Client: The site on the bacterial Clp protease adapter ClpS mixes greasy methionine and leucine side chains with charged and polar ones. How can a nanobody cover the nonpolar parts while giving their polar neighbours suitable partners?

The target is: MGPESPDSIPPHGPGNGDGDQDLDIGVVVRPRTRTRKPSMYKVLMLNDDYTPMEFVVHVLERFFAKTRDEATSIMLQVHQRGVGICGVFTYEVAESKVTQVMDLARQNQHPLQCTIEKD

The starting nanobody is: EVQLVESGGRLVRTGGSLRLSCAASGLTSSDYLASWFRQAPGKEREVVADIVLENGTVWHADFVKGRFTISRDNAKNTVYLQMNSLKPEDTAVYYCARWTHGYFNGPYHWGQGTQVTVSS

Structure prediction before any mutation:
Amino acid sequence: MGPESPDSIPPHGPGNGDGDQDLDIGVVVRPRTRTRKPSMYKVLMLNDDYTPMEFVVHVLERFFAKTRDEATSIMLQVHQRGVGICGVFTYEVAESKVTQVMDLARQNQHPLQCTIEKD
Amino acid sequence: EVQLVESGGRLVRTGGSLRLSCAASGLTSSDYLASWFRQAPGKEREVVADIVLENGTVWHADFVKGRFTISRDNAKNTVYLQMNSLKPEDTAVYYCARWTHGYFNGPYHWGQGTQVTVSS
């Protein structure tokens, strides 16, 4: 989501958290440029006692494009703080990441949980 | 059998430095993570630092960042805690721990602890 250049007549978008203002009831259409960024969401990984540490590292490498060193650091944060941030994405991408992680975890009989939180 | 022996704890003055060692023997080839914990009188045990033995990645608790550094020498099966700028609140028994097989709930091997006392 880069910065956007400006000027055309905007239809209102329903952007989450960054939503367009409601409201100009008039007939007036105004060519104001207002850059809107989509709401971003953290994917959070939650600690549990049973998921192998190396599985957590693998998931972070495979689905979040982390190097091994980055993934290991996040795994340690999950272990010690109870939660770690895997990445920040738009809502639909974040949900897709959560699904991918949890599907793989369950295929491998691991109780690993991920969730999202508005950034 | 796995044995972990901590050493290096002693009395030091505020602002001083100390290096703790944890030598492991009887290891098989499966240890993944080593940690330092501490327990002060009347308090719960708390984690101080972790190191992943394979690649050296570390984590330090916020209350020791900038002052303590965990490290390892895999050839000697030894993990260290370098403690600088010591404060009286660092007074505790320090324990090392190792996890086999990389599981959060797997067997933890614990040392007997080494006492660190920091005087005013």

Consultant: We can compare each variant with the working design, meaning the best one so far. All structures and effects on binding here are computed, not measured. Numbering runs sequentially along each chain and follows no antibody scheme.

Client: Take alanine in place of Phe104 in the binder's CDR3. The ring lies against target Asn47, Met53, Met75 and His79.

Consultant: The variant underperforms in silico. It has no reliable pose, but a methyl group probably cannot fill the space that the ring occupies among those residues.

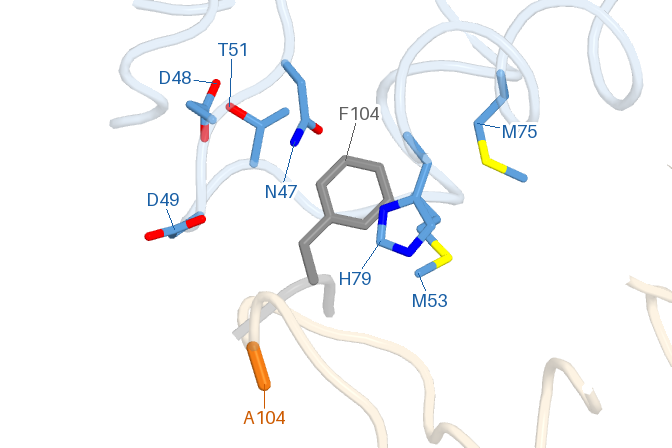
Alanine in place of binder Phe104 near target Asn47, Met53, Met75 and His79, with the old side chain gray, the new one orange and target residues blue. Dashes in these pictures mark polar contacts in a single prediction; only those that persist from model to model count as bonds in the text.

Client: What about arginine in place of Tyr32, which reaches from CDR1 to target Met53, Glu54 and Met75?

Consultant: Predicted binding is greatly reduced, and the arginine's placement is uncertain. It could in principle pair with the glutamate, but the two methionines likely suit an aromatic ring better than a flexible, charged chain.

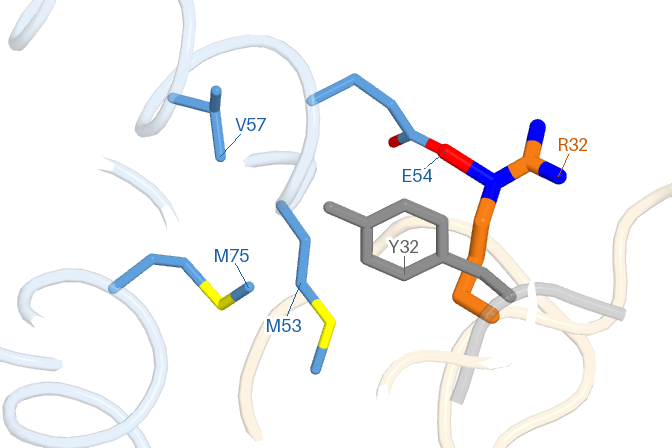
Arginine in place of binder Tyr32, beside target Met53, Glu54, Val57 and Met75.

Client: In CDR2, Asn55 only grazes target Arg68, Asp69 and Thr72. How does serine in its place fare?

Consultant: It is expected to be a weaker binder. No dependable structure shows why, though serine may be too short to reach this polar patch.

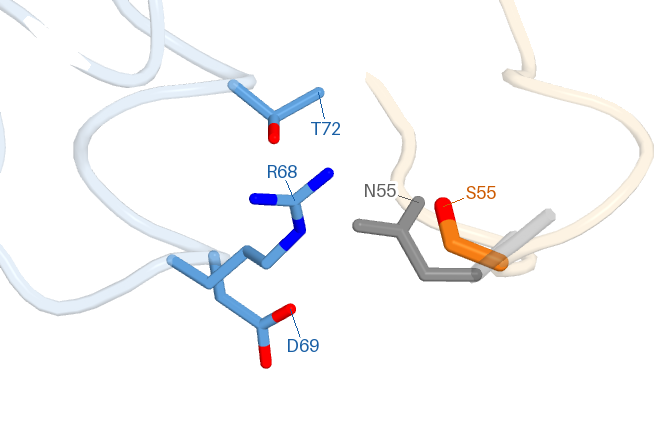
Serine in place of binder Asn55, near target Arg68, Asp69 and Thr72.

Client: And valine in place of Thr57, a CDR2 residue resting on target Thr72 and Ser73?

Consultant: Predicted binding is greatly improved, and this becomes the working design. Valine keeps both contacts and adds target Asp69, while binder Phe104 loses touch with target Asn47. Valine has threonine's branched shape with a methyl replacing the hydroxyl, so it probably covers this helix without the cost of stripping water from a polar group.

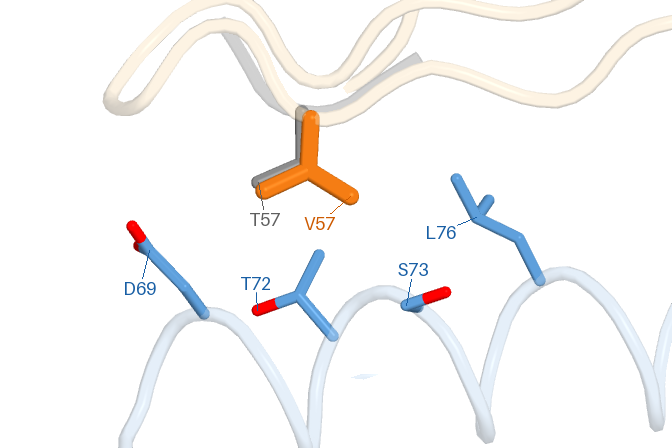
Valine in place of binder Thr57, with target Asp69, Thr72, Ser73 and Leu76.

Client: Nearby in CDR2, Val52 sits against target Thr72 and Leu76. What does leucine in its place do?

Consultant: It underperforms the working design by a wide margin in silico. Its contacts cannot be assigned with confidence, but the longer side chain may crowd a snug space.

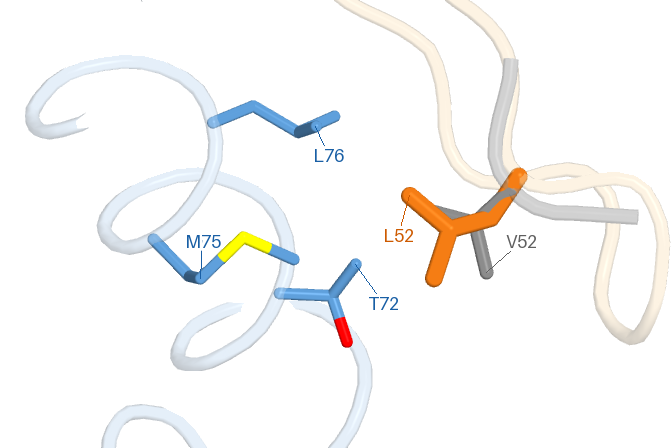
Leucine in place of binder Val52, facing target Thr72, Met75 and Leu76.

Client: How about isoleucine in place of Val52, against the same two target residues?

Consultant: That too is expected to be a much weaker binder, with no trustworthy pose. Isoleucine keeps valine's branching next to the backbone, so the extra carbon it shares with leucine is the likelier problem.

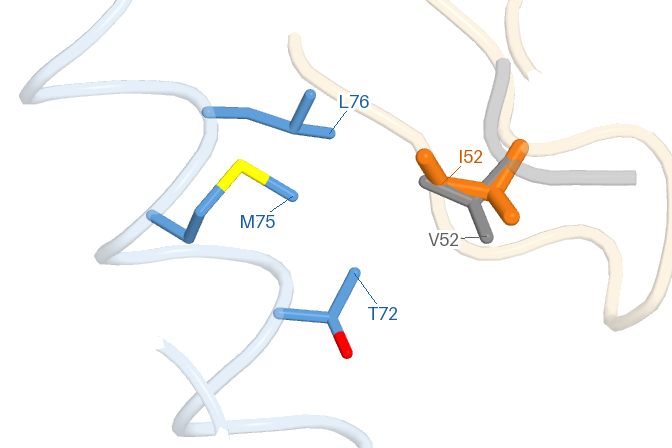
Isoleucine in place of binder Val52, facing target Thr72, Met75 and Leu76.

Client: The binder's own Glu54, in CDR2, forms a salt bridge with target Arg68. Suppose glutamine takes its place.

Consultant: Predicted binding is reduced. Glutamine only brushes the arginine. Since it is about the size of glutamate, the missing negative charge probably accounts for the loss.

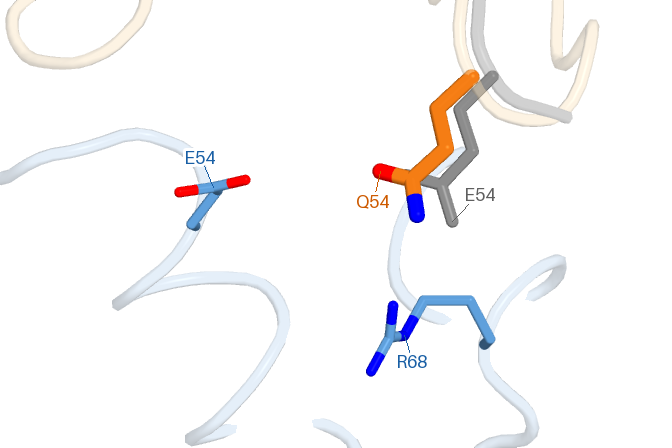
Glutamine in place of binder Glu54, near target Glu54 and Arg68.

Client: In the working design, binder Asn55 now hydrogen-bonds to target Thr72. What happens with tryptophan in its place?

Consultant: The variant underperforms badly in silico, and its pose is unresolved. A bulky indole presumably cannot reproduce the small amide's hydrogen bond and may not fit beside the helix.

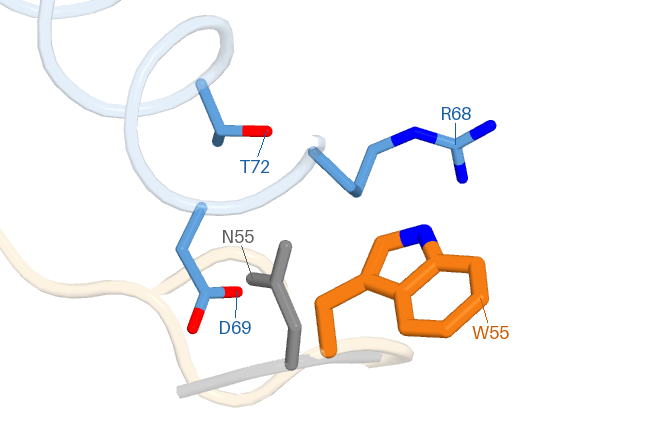
Tryptophan in place of binder Asn55, near target Arg68, Asp69 and Thr72.

Client: Consider histidine in place of Trp59, the CDR2 residue covering target Leu76 and Gln80.

Consultant: A much weaker binder is expected. Histidine still meets both residues and even hydrogen-bonds to Gln80, while binder Phe104 loses a contact with target Asp49. The new bond apparently cannot make up for tryptophan's broad nonpolar face.

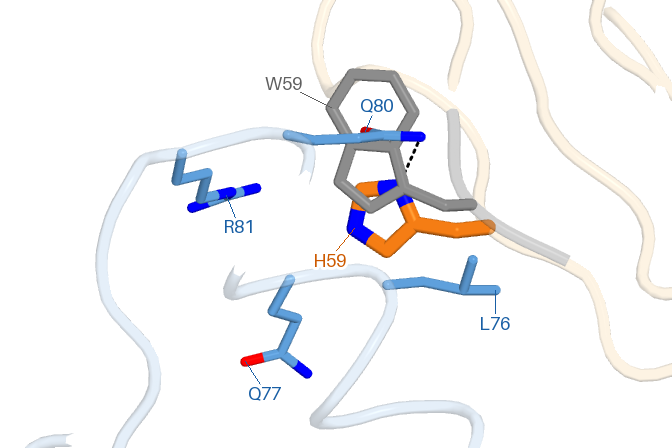
Histidine in place of binder Trp59, with target Leu76, Gln77, Gln80 and Arg81.

Client: What about alanine in place of binder Val57, which touches target Asp69, Thr72 and Ser73?

Consultant: Predicted binding is sharply reduced. The geometry is uncertain, but alanine lacks the two methyl branches that likely let valine reach the helix. Being nonpolar seems insufficient here.

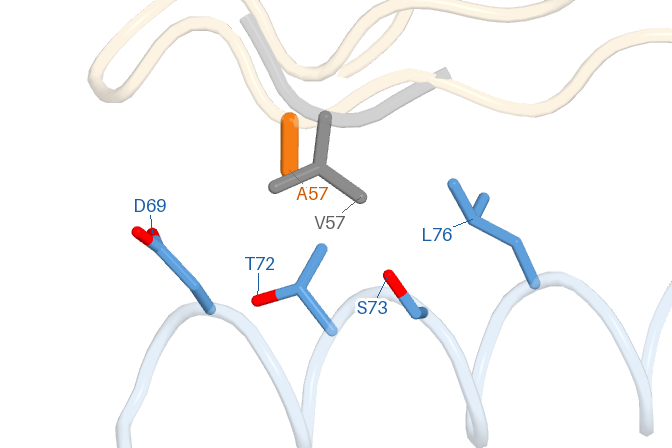
Alanine in place of binder Val57, with target Asp69, Thr72, Ser73 and Leu76.

Client: And lysine in place of binder Asn55, the hydrogen-bond partner of target Thr72?

Consultant: It underperforms heavily in silico and yields no convincing pose, despite the nearby negative charge of target Asp69. Target Arg68 could repel it. Taken with serine and tryptophan, it suggests that asparagine's particular length and bonding pattern matter.

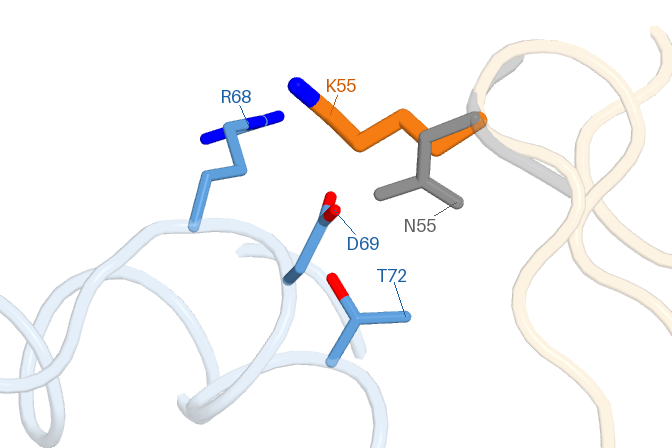
Lysine in place of binder Asn55, laid onto the earlier design's pose near target Arg68, Asp69 and Thr72.

Client: In CDR3, Trp99 lies against target Met53 and His79. What comes of proline in its place?

Consultant: This variant outperforms the working design in silico and replaces it, keeping Val57. Proline itself hardly reaches Met53, but binder Tyr103 gains contacts with target Tyr50 and Thr51. Binder His101 loses a hydrogen bond to target Glu54, and binder Phe104 loses contact with target Asp49. Proline restricts the backbone, so the benefit may come from the shape it gives the loop.

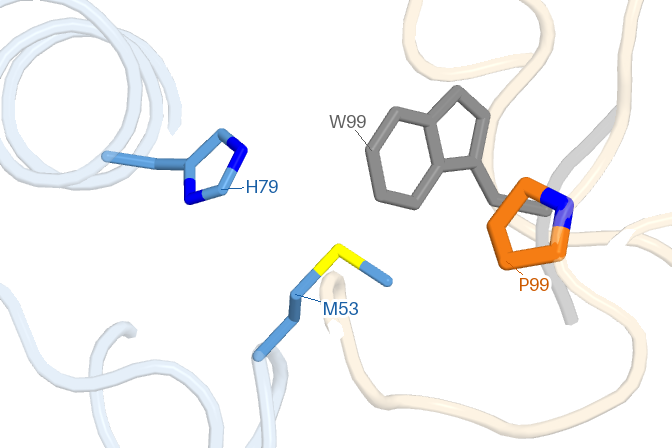
Proline in place of binder Trp99, near target Met53 and His79.

Client: Binder His101 now makes only glancing contact with target Met53. How does aspartate in its place do?

Consultant: Predicted binding is improved, so Asp101 joins Val57 and Pro99 in the working design. The aspartate also just skims Met53, which explains little. Elsewhere, binder Asn105 gains a hydrogen bond to target Asn47, binder Phe104 trades target Met75 for Gln80, and binder Lys65 comes near the like charge of target Arg81. An indirect adjustment of CDR3 is a plausible reason.

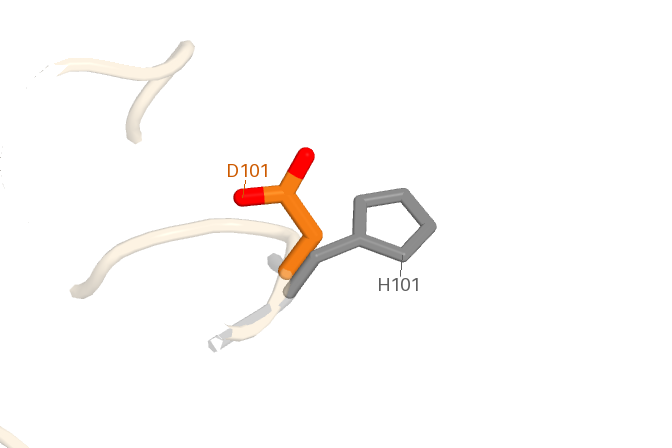
Aspartate in place of binder His101, with no target residue close enough to be drawn.

Client: What of phenylalanine in place of binder Tyr32, currently against target Met53 and Glu54?

Consultant: It is expected to be a weaker binder. The ring keeps both contacts and adds target Met75, and binder Phe104 shifts from target Gln80 to Met75 and Leu76. However, binder Leu33 leaves target Met53, and binder Asn105 loses its bond to target Asn47. The hydroxyl may help seat the ring in a way that suits the neighbouring contacts.

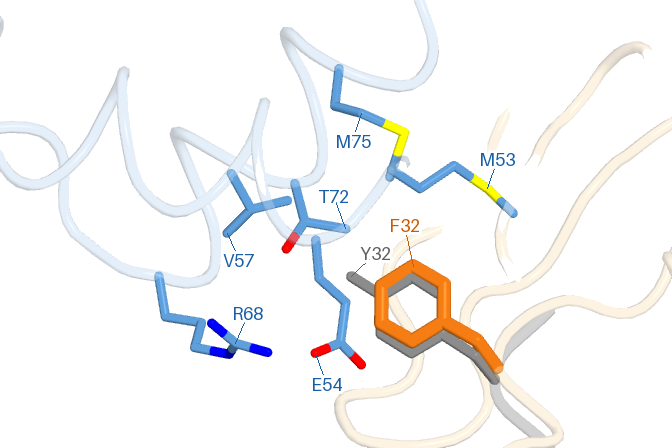
Phenylalanine in place of binder Tyr32, among target residues including Met53, Glu54 and Met75.

Client: Gly102 in CDR3 makes a backbone-to-backbone hydrogen bond with target Met53. What if tryptophan takes its place?

Consultant: Predicted binding is much reduced. The backbone bond survives, and the indole meets target Pro52 and Glu54. But binder Asn105 loses its hydrogen bonds to target Asn47 and the Asp48 backbone, and binder Phe104 swaps target Gln80 for Met75. Accommodating the large side chain probably displaces the rest of the loop.

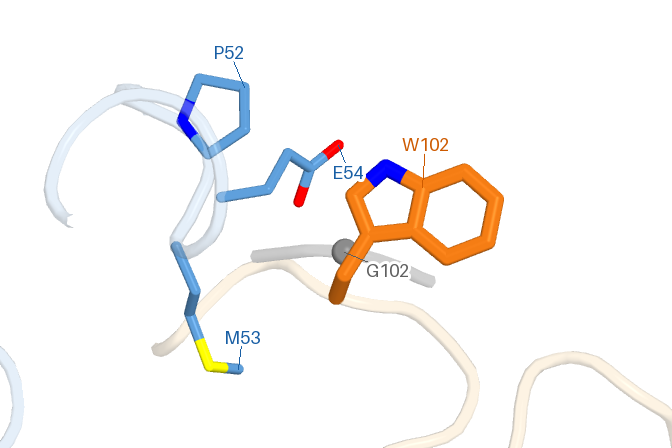
Tryptophan in place of binder Gly102, beside target Pro52, Met53 and Glu54.

Client: How about threonine in place of Val58, a CDR2 residue at the very edge of target Leu76?

Consultant: Predicted binding is essentially unchanged, and the working design keeps valine. Threonine makes the same marginal contact, so the added polarity likely matters little to the target.

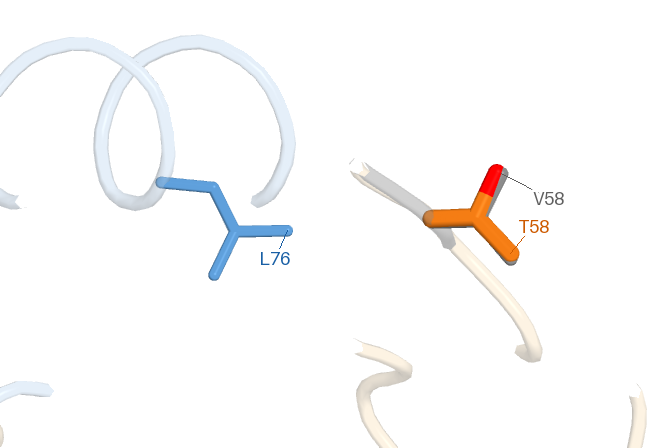
Threonine in place of binder Val58, near target Leu76.

Client: And glycine in place of binder Glu54? The glutamate pairs with target Arg68 but also sits near the target's negatively charged Glu54.

Consultant: The variant underperforms in silico. Glycine makes no lasting target contact. Together with the glutamine result, this suggests that the salt bridge is worth more than relief from the repulsion.

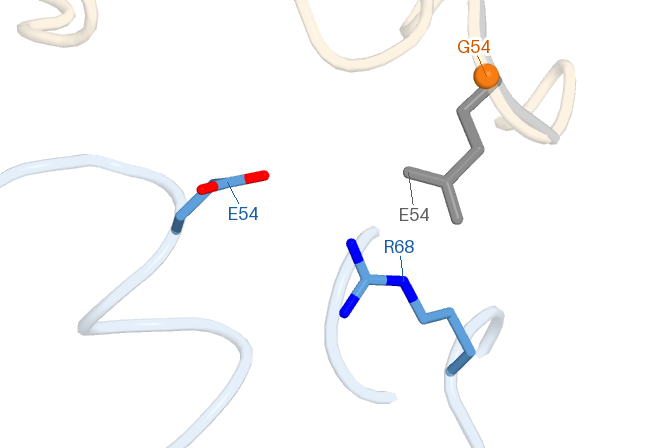
Glycine in place of binder Glu54, near target Glu54 and Arg68.

Client: What does serine in place of binder Val57 do, where valine covers target Asp69, Thr72 and Ser73?

Consultant: It is expected to be a far weaker binder, even though serine hydrogen-bonds to Thr72 and the backbone of Asp69. Such bonds may do little more than replace bonds to water. Valine's lead over threonine, alanine and serine points to a need for both branched bulk and nonpolar character.

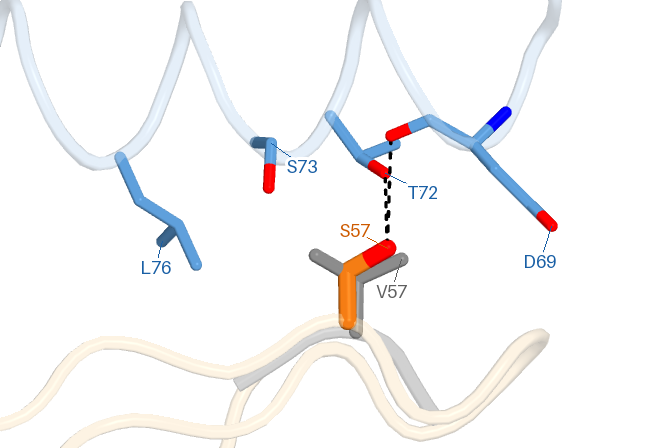
Serine in place of binder Val57, with target Asp69, Thr72, Ser73 and Leu76.

Client: Which design comes out best overall?

Consultant: The one with three mutations: valine in place of Thr57, proline in place of Trp99 and aspartate in place of His101. It far outperforms the start in silico, and its interface is predicted with confidence.

Its sequence is: EVQLVESGGRLVRTGGSLRLSCAASGLTSSDYLASWFRQAPGKEREVVADIVLENGVVWHADFVKGRFTISRDNAKNTVYLQMNSLKPEDTAVYYCARPTDGYFNGPYHWGQGTQVTVSS

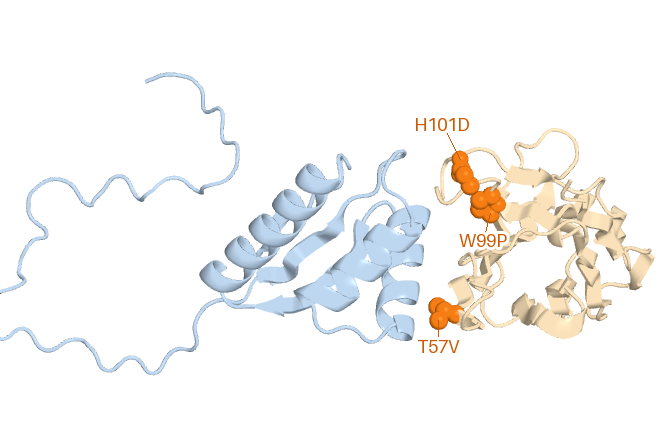
The whole final complex, with the target pale blue, the binder pale orange and the side chains that differ from the start as orange spheres.

Client: So what does this target want from a binder?

Consultant: Along the target helix from Asp69 to Gln80, the predictions favor nonpolar side chains of closely matched size: valines at binder positions 52 and 57, and tryptophan at 59. Beside them, they favor a negative charge at 54 for target Arg68, and asparagine at 55 to hydrogen-bond with target Asp69 and Thr72. Binder Asp50 and Asp62 also partner target Gln80 and Arg81 respectively, though no variant tests them.

Around target Met53, the predictions favor the binder's aromatic Tyr32 and Phe104, with Gly102 bonding through its backbone. Binder Pro99 and Asp101 seem to help indirectly, as Tyr103 and Asn105 engage the target loop from Asn47 to Pro52.

In the binder, they argue against extra bulk at 52, 55 or 102, smaller side chains at 55, 57, 59 or 104, arginine at 32, and loss of the charge at 54. They also caution against giving up well-fitted nonpolar surface for an extra hydrogen bond.